# Reviewing a minibinder against methylated-DNA--protein-cysteine methyltransferase

## The starting design

The target is methylated-DNA--protein-cysteine methyltransferase, a DNA repair protein that transfers methyl groups from damaged bases to one of its own cysteines. The binder is a helical minibinder of 63 residues.

Target sequence: MKNAFCYETMIGKIVIIENGTAITHAYLGEDIPNGVDIIETSLLKQAKNELIEYLDGKRKKFNISLEPNGTEFQQKVWNSLKEIPYGKTYSYKDIAENIGNVKACRAVGMANNKNPIMIFIPCHRVIGSNGKLVGYAGGLDMKEKLLQIEKQNIDKLS

Starting binder sequence: QMTVDELENLMYQKAPGYKKKMRFFKKQFRELRKIKDPEEKQLFFDEVQEYLYEFIKELEENQ

Every structure and outcome here is a computed prediction, and none rests on a binding measurement.

The binder lays helices 2 and 3 against a mostly helical stretch of the target. Its Phe24, Gln28, Phe44, Glu47, Val48 and Tyr51 surround the target's Met110. On one side, the binder's acidic Glu31, Asp37, Glu39 and Glu40 form salt bridges with the target's Lys103 and Arg106. On the other, its Tyr51 and Glu54 rest against the target's Lys114.

Each variant edits the binder and is compared with the working design, meaning the best design up to that point.

## Around the target's Met110 and Arg106

Once Phe44Asn is introduced, the predicted interaction with the target weakens sharply. Phe44, on helix 3, lies against the target's Met110 and Arg106, and with asparagine there the binder has no reliable placement. A small polar amide is probably a poor substitute for a ring that covers methionine and the hydrocarbon stem of arginine. Phe44 stays.

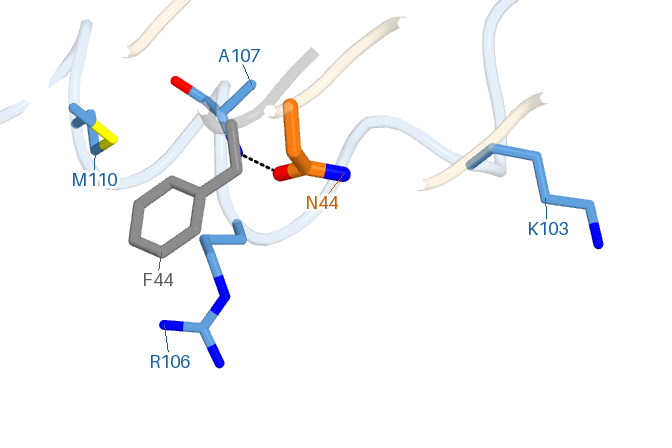
Phe44Asn beside the target's Lys103, Arg106, Ala107 and Met110, with the old side chain in gray, the new one in orange and target residues in blue. The close-ups each come from a single predicted structure, whose polar contacts are dashed; some don't hold up in repeat predictions, and the text doesn't count them.

Introducing Ile35Val and Val48Ile together raises the binder's predicted affinity. Position 35, in the loop before helix 3, still touches the target's Arg106, and position 48, on helix 3, still touches Met110. The binder's Glu40 also gains contact with the target's Lys103. Isoleucine may fill the space beside Met110 better, but neither edit is tested alone. Both enter the working design.

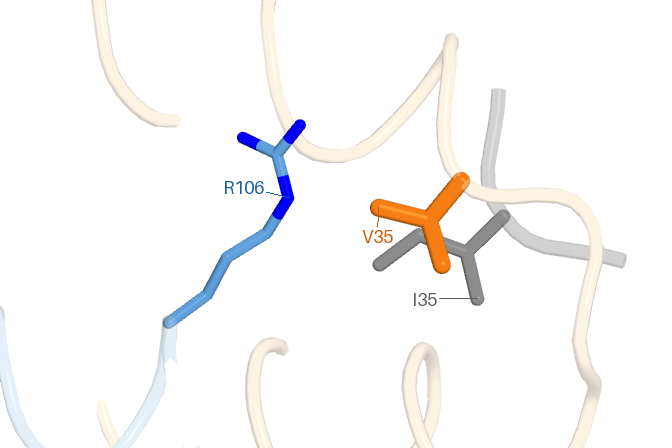
Ile35Val next to the target's Arg106.

With Val35Gly and Glu47Lys installed, the binder is predicted to be far inferior. Val35 meets the target's Arg106, while Glu47, on helix 3, lies across Phe73, Ala107 and Met110. The variant finds no dependable binding position. Glycine removes a side chain and lysine brings positive charge to an already basic surface, so either could be responsible. The pair is dropped.

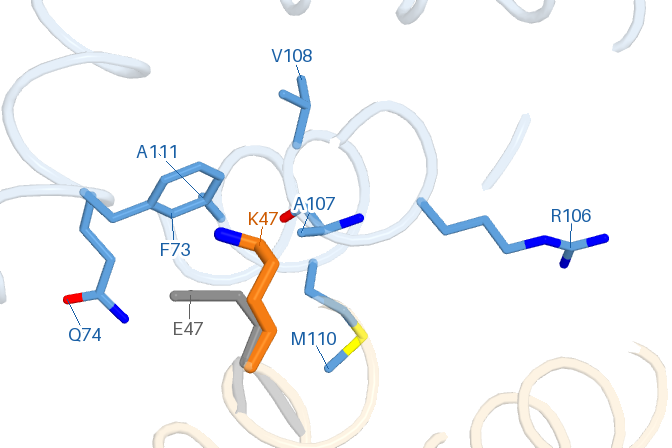
Glu47Lys laid onto the earlier design's pose, near the target's Phe73, Gln74, Ala107 and Met110.

For Leu43Phe, the takeaway is that predicted binding deteriorates badly. Leu43, on helix 3, fits against the target's Lys103 and Ala104. The ring instead reaches Phe73, Ala104 and Ala107, and the binder shifts. Its Glu47 leaves Met110, its Tyr51 trades Asn113 for a hydrogen bond to Gln74, and its Lys21 comes close to the like-charged Lys114 of the target. The ring appears too bulky for the original arrangement, and leucine remains.

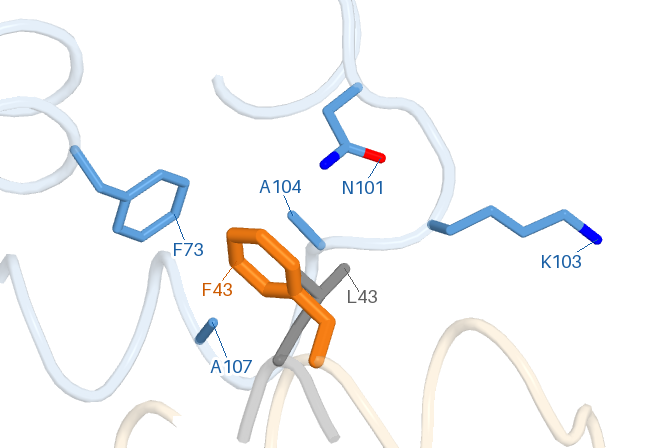
Leu43Phe among the target's Phe73, Lys103, Ala104 and Ala107.

## The C-terminal end, helix 2 and the periphery

Once Gln63His is introduced, the modelled interaction persists essentially unaltered. The terminal glutamine only grazes the target's Asn34, and histidine makes no lasting contact, so there seems to be little at stake here. The working design keeps glutamine.

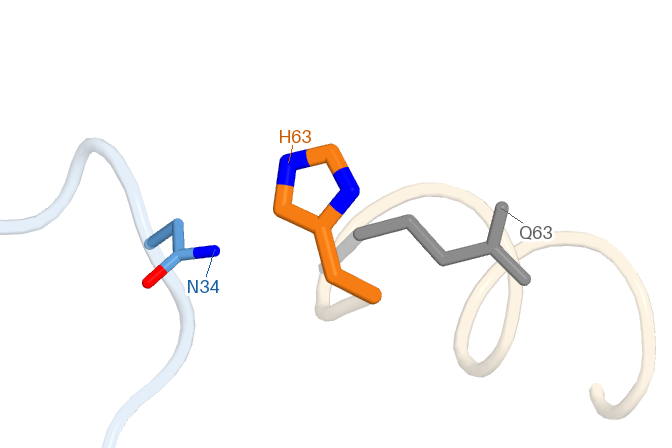
Gln63His near the target's Asn34.

Introducing Glu50Gln and Glu61Ala keeps predicted affinity about level. On helix 3, Gln50 rests on the target's Thr71 as glutamate does, and Ala61 brushes Asn34 just as lightly as Glu61. The binder's Glu54 gains a salt bridge with the target's Lys114, without a net benefit. Neither negative charge looks essential, but the edits are not adopted.

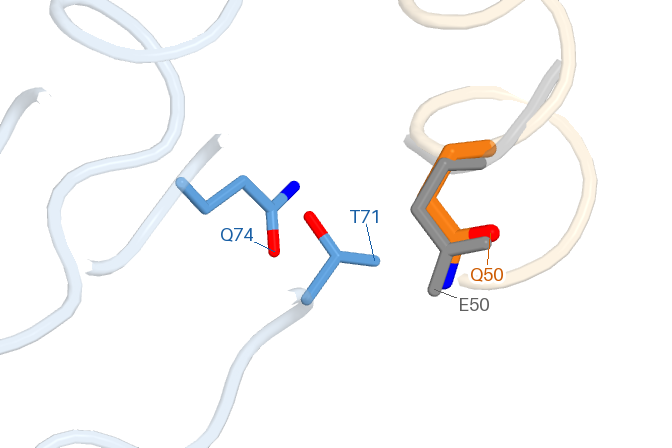
Glu50Gln beside the target's Thr71 and Gln74.

With Phe24Met and Glu31Gln installed, the binder is expected to prove much poorer. Both sit on helix 2, where Phe24 covers the target's Met110 and Asn113 and Glu31 pairs with Arg106. The variant cannot be placed with confidence. It exchanges a rigid ring for a flexible chain and neutralizes a salt bridge at once, so the cost cannot be assigned to either. Both are set aside.

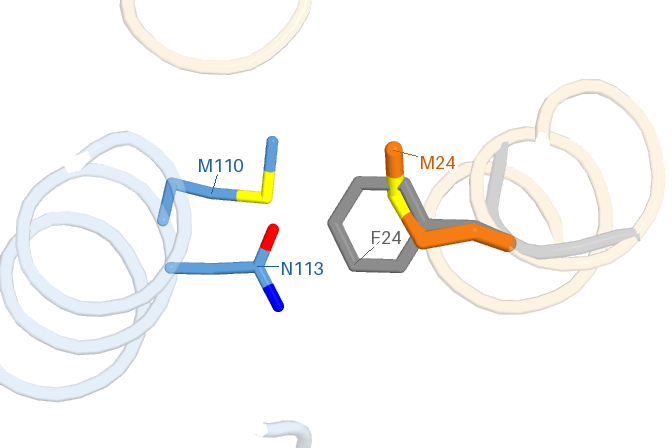
Phe24Met laid onto the earlier design's pose, beside the target's Met110 and Asn113.

The result for Glu50Arg is a steep fall in predicted binding. Arginine still touches the target's Thr71, but its neighbours on helix 3 move. Tyr51 leaves the target's Asn113 to hydrogen-bond with the backbone of Met110 and Ala111, and Glu54 comes off Lys114. Since neutral glutamine is tolerated here in an earlier pair, the likely trouble is arginine's positive charge or length. Glu50 is retained.

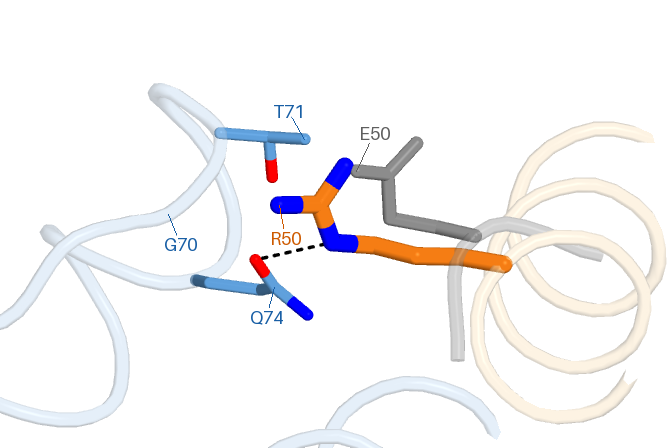
Glu50Arg near the target's Gly70, Thr71 and Gln74.

Once Ala15Val is introduced, the computed interaction stays much the same. This binder loop position has no sustained contact with the target as either residue, so the extra hydrophobic bulk has nothing there to cover. Alanine stays.

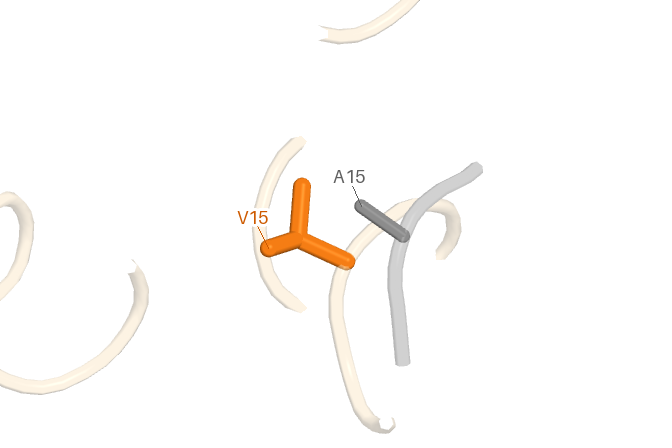
Ala15Val, with no target residue close enough to be drawn.

## Helix 3, from the target's Lys103 to Lys114

Introducing Glu40Asn and Glu47Asn greatly lowers predicted affinity. Glu40 touches the target's Lys103 and forms a salt bridge with Arg106, while Glu47 spans Phe73, Ala107 and Met110. With both shortened and neutralized, no convincing complex emerges. Lost reach and lost attraction to the basic surface are both plausible causes, as is asparagine's weaker preference for helices. Neither edit is kept.

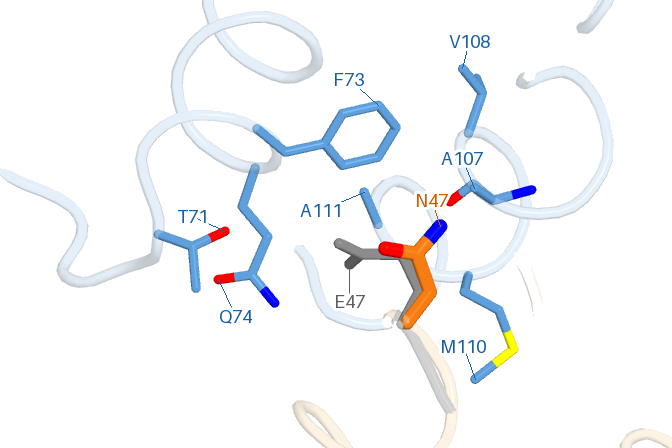
Glu47Asn laid onto the earlier design's pose, near the target's Phe73, Gln74, Ala107 and Met110.

With Glu54Asp installed, the binder is predicted to be superior. In the working design Glu54 lies against the target's Lys114 without a salt bridge, whereas aspartate keeps the contact and forms one. The binder's Glu47 also regains a hydrogen bond to the target's Gln74. The shorter chain may hold its carboxylate in a better place, although the bridge alone may not explain the gain, since Glu54 makes one in an earlier variant without benefit. Asp54 joins the working design.

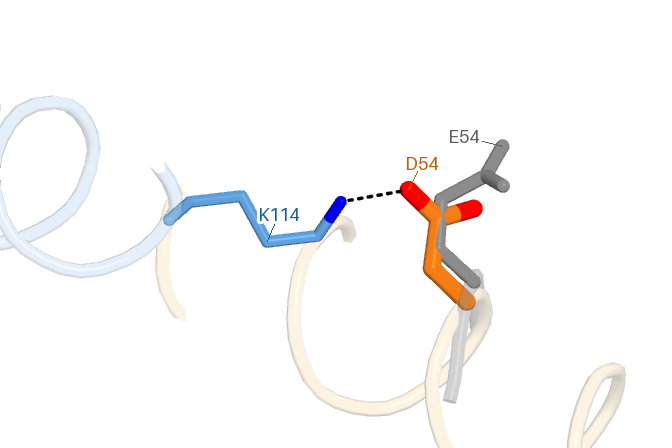
Glu54Asp beside the target's Lys114.

For Tyr51Phe, predicted binding deteriorates. The ring still lies on the target's Met110, Asn113 and Lys114, but without the hydroxyl its hydrogen bond to Asn113 disappears. Farther along, the binder's Glu61 and Asn62 lose their hydrogen bonds with the target's Asn34. The hydroxyl probably helps to hold this end of helix 3 in place, and tyrosine is retained.

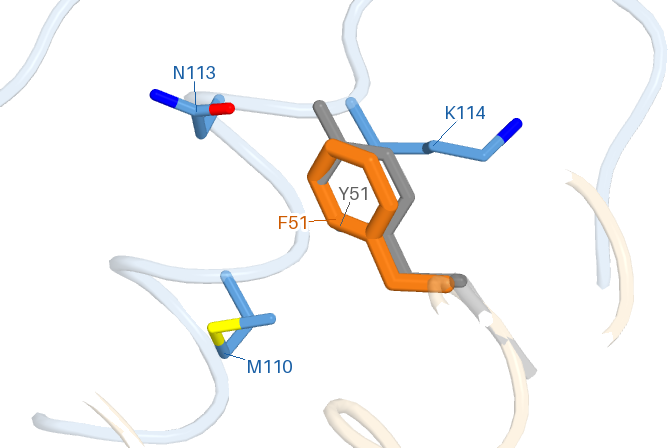
Tyr51Phe against the target's Met110, Asn113 and Lys114.

Once Glu40Asp is introduced, the modelled interaction weakens severely. Glu40 rests on the target's Lys103, but the binder now changes position, and Asp40 ends up against Gly128 and hydrogen-bonded to Ser129. The salt bridges from the binder's Glu31 to Arg106 and from Glu39 to Lys103 are lost, as is Glu61's backbone hydrogen bond to Asn34. The charge is unchanged, which suggests that side-chain length matters here. Glu40 stays.

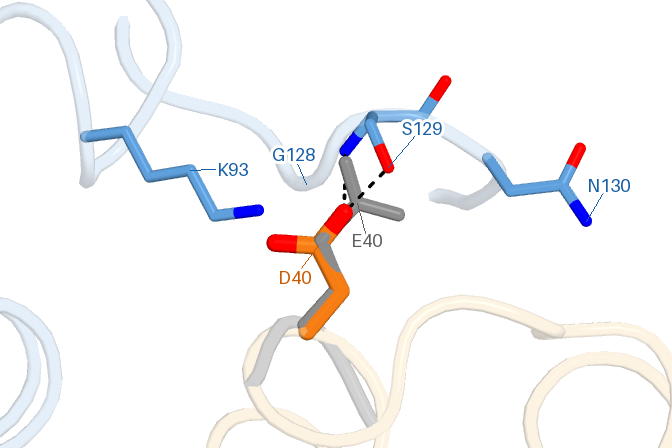
Glu40Asp with the old binder laid onto the new pose, near the target's Lys93, Gly128, Ser129 and Asn130.

Introducing Glu40Asp and Tyr51Phe together lowers predicted affinity, though less drastically than Glu40Asp alone. This time Asp40 forms a salt bridge with the target's Arg106, while the binder's Glu31 loses its own. Phe51 keeps the ring contacts but lacks the hydrogen bond to Asn113. Aspartate can therefore reach the basic patch, yet in both variants it gives up glutamate's contact with Lys103. The contacts do not explain why the pair costs less, and it is not carried forward.

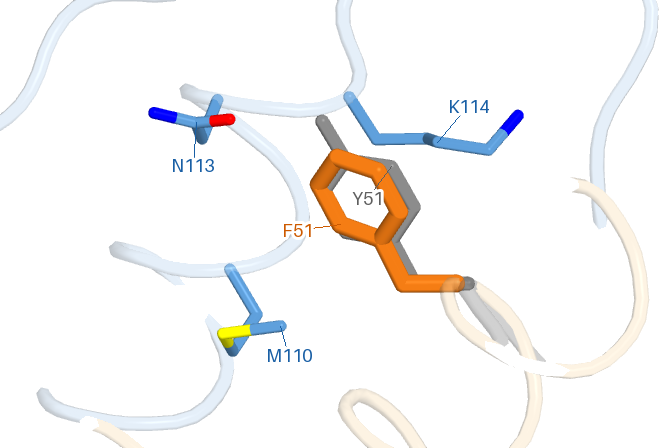
Tyr51Phe in the paired variant, beside the target's Met110, Asn113 and Lys114.

## Helix 2 and its neighbours on helix 3

With Glu31Gly and Glu47Gln installed, the binder is expected to be far weaker. Glu31 pairs with the target's Arg106, and Glu47 hydrogen-bonds to Gln74 while lying on Phe73, Ala107 and Met110. The variant has no trustworthy bound position. Glutamine preserves length at position 47, so the lost charge may matter, but glycine also removes a salt bridge and could loosen helix 2. Both glutamates remain.

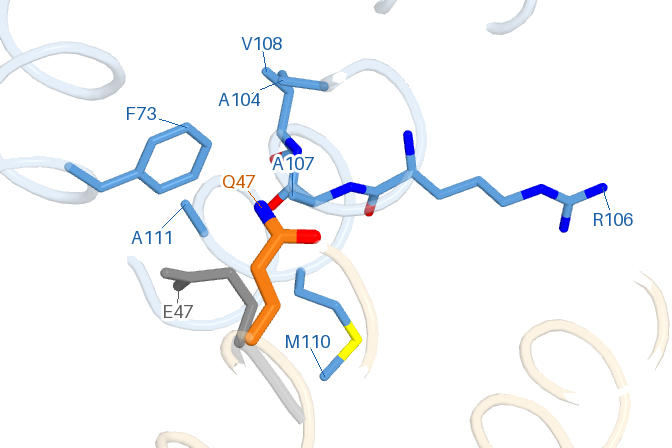
Glu47Gln laid onto the earlier design's pose, near the target's Phe73, Arg106, Ala107 and Met110.

The takeaway for Asp46Asn is that predicted binding holds steady. Although position 46 is on helix 3, neither side chain engages the target consistently. Negative charge seems to count for little at this spot, and the working design is unchanged.

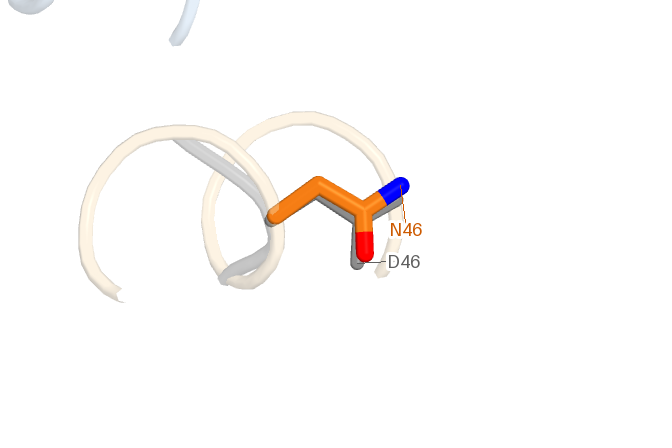
Asp46Asn, with no target residue near enough to be shown.

Once Gln28Ala is introduced, the predicted interaction strengthens. Alanine on helix 2 still touches the target's Met110, and the gain comes even though the binder's Glu31 loses its salt bridge with Arg106. No new contact accounts for it. A small, helix-favoring methyl group may simply suit this nonpolar patch better than a long polar amide. Ala28 enters the working design.

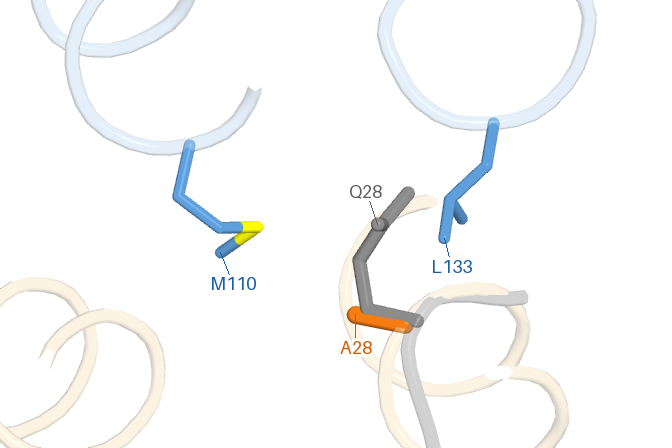
Gln28Ala near the target's Met110 and Leu133.

Introducing Glu39Gln leaves predicted affinity about where it is. Early in helix 3, glutamine still lies against the target's Lys103 and replaces the salt bridge with a hydrogen bond. That appears to be enough, perhaps because the binder's Asp37 is nearby to balance the lysine's charge. Glu39 is kept.

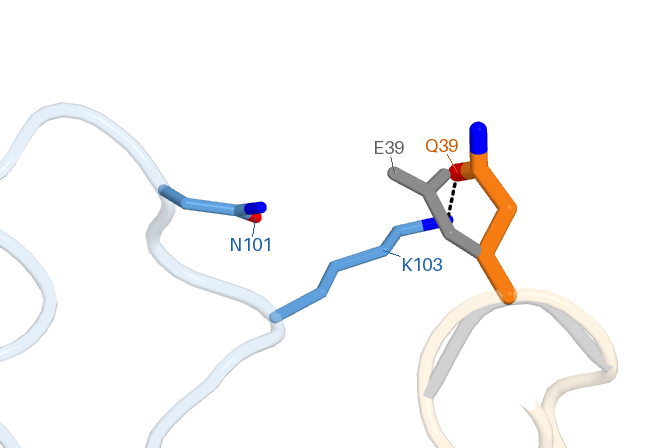
Glu39Gln beside the target's Asn101 and Lys103.

With Phe24Leu and Phe44Val installed, the binder is predicted to be markedly inferior. Leu24 leaves the target's Met110 and Asn113 and only skims Leu133, Val134 and Gly135. Val44 keeps Arg106 but loses Met110, as does the binder's Ala28. Elsewhere, Glu39 moves from the target's Lys103 to Asn101, Leu43 meets Phe73, and Tyr51 hydrogen-bonds to the Met110 backbone. These smaller hydrophobic side chains seem unable to enclose the methionine, though their separate costs are unknown. Both rings stay.

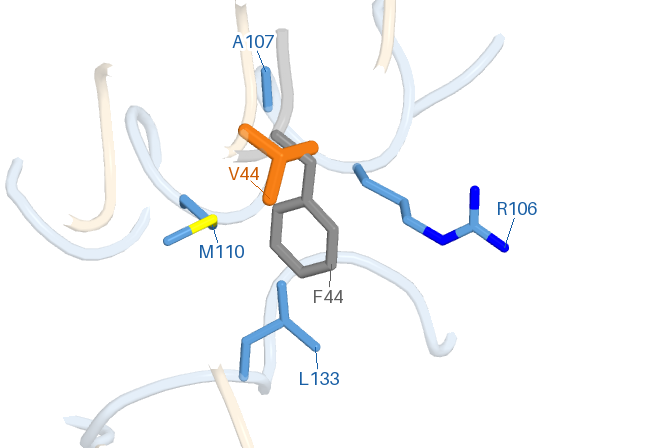
Phe44Val near the target's Arg106, Ala107, Met110 and Leu133.

## The complete interface

The best design overall carries Gln28Ala, Ile35Val, Val48Ile and Glu54Asp. It is predicted to bind far better than the starting design, and its interface is modelled with confidence.

Final binder sequence: QMTVDELENLMYQKAPGYKKKMRFFKKAFRELRKVKDPEEKQLFFDEIQEYLYDFIKELEENQ

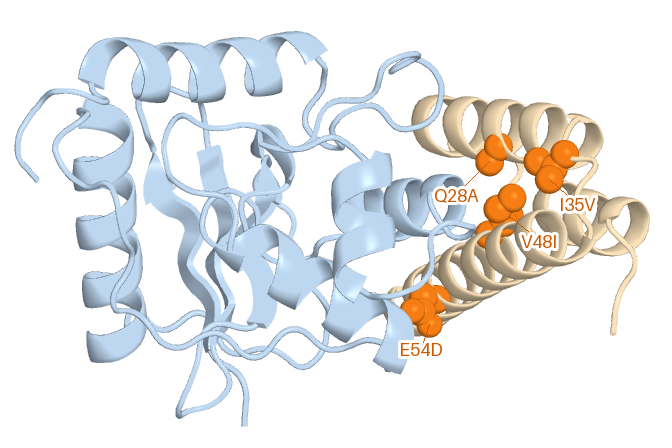
The whole final complex, with the target in pale blue, the binder in pale orange and the side chains that differ from the start as orange spheres.

## What this target wants from a binder

The predictions favor a close, largely nonpolar enclosure of the target's Met110, built from the binder's Phe24, Ala28, Phe44, Ile48 and Tyr51. Single edits support phenylalanine at 44, a small residue at 28 and tyrosine at 51, whose hydroxyl reaches the target's Asn113. The evidence for Phe24, Ile48 and the loop residue Val35 comes only from paired edits. Leucine suits position 43, against the target's Lys103 and Ala104.

Around that center, the predictions favor acids of the appropriate length: glutamate at 40 for the target's Lys103 and Arg106, and aspartate at 54 for Lys114. Glutamate at 47, by the target's Phe73 and Gln74, is also worth preserving, since every variant replacing it fares much worse, although each carries a second edit. Not every salt bridge is needed, as Glu39 can become glutamine and the best design does without Glu31's bridge. Positions 15, 46, 61 and 63 tolerate the substitutions tried.

The predictions argue against shrinking the aromatic side chains around Met110, placing a bulky ring at 43, shortening Glu40, removing the Tyr51 hydroxyl, or putting arginine at 50 facing this already basic target.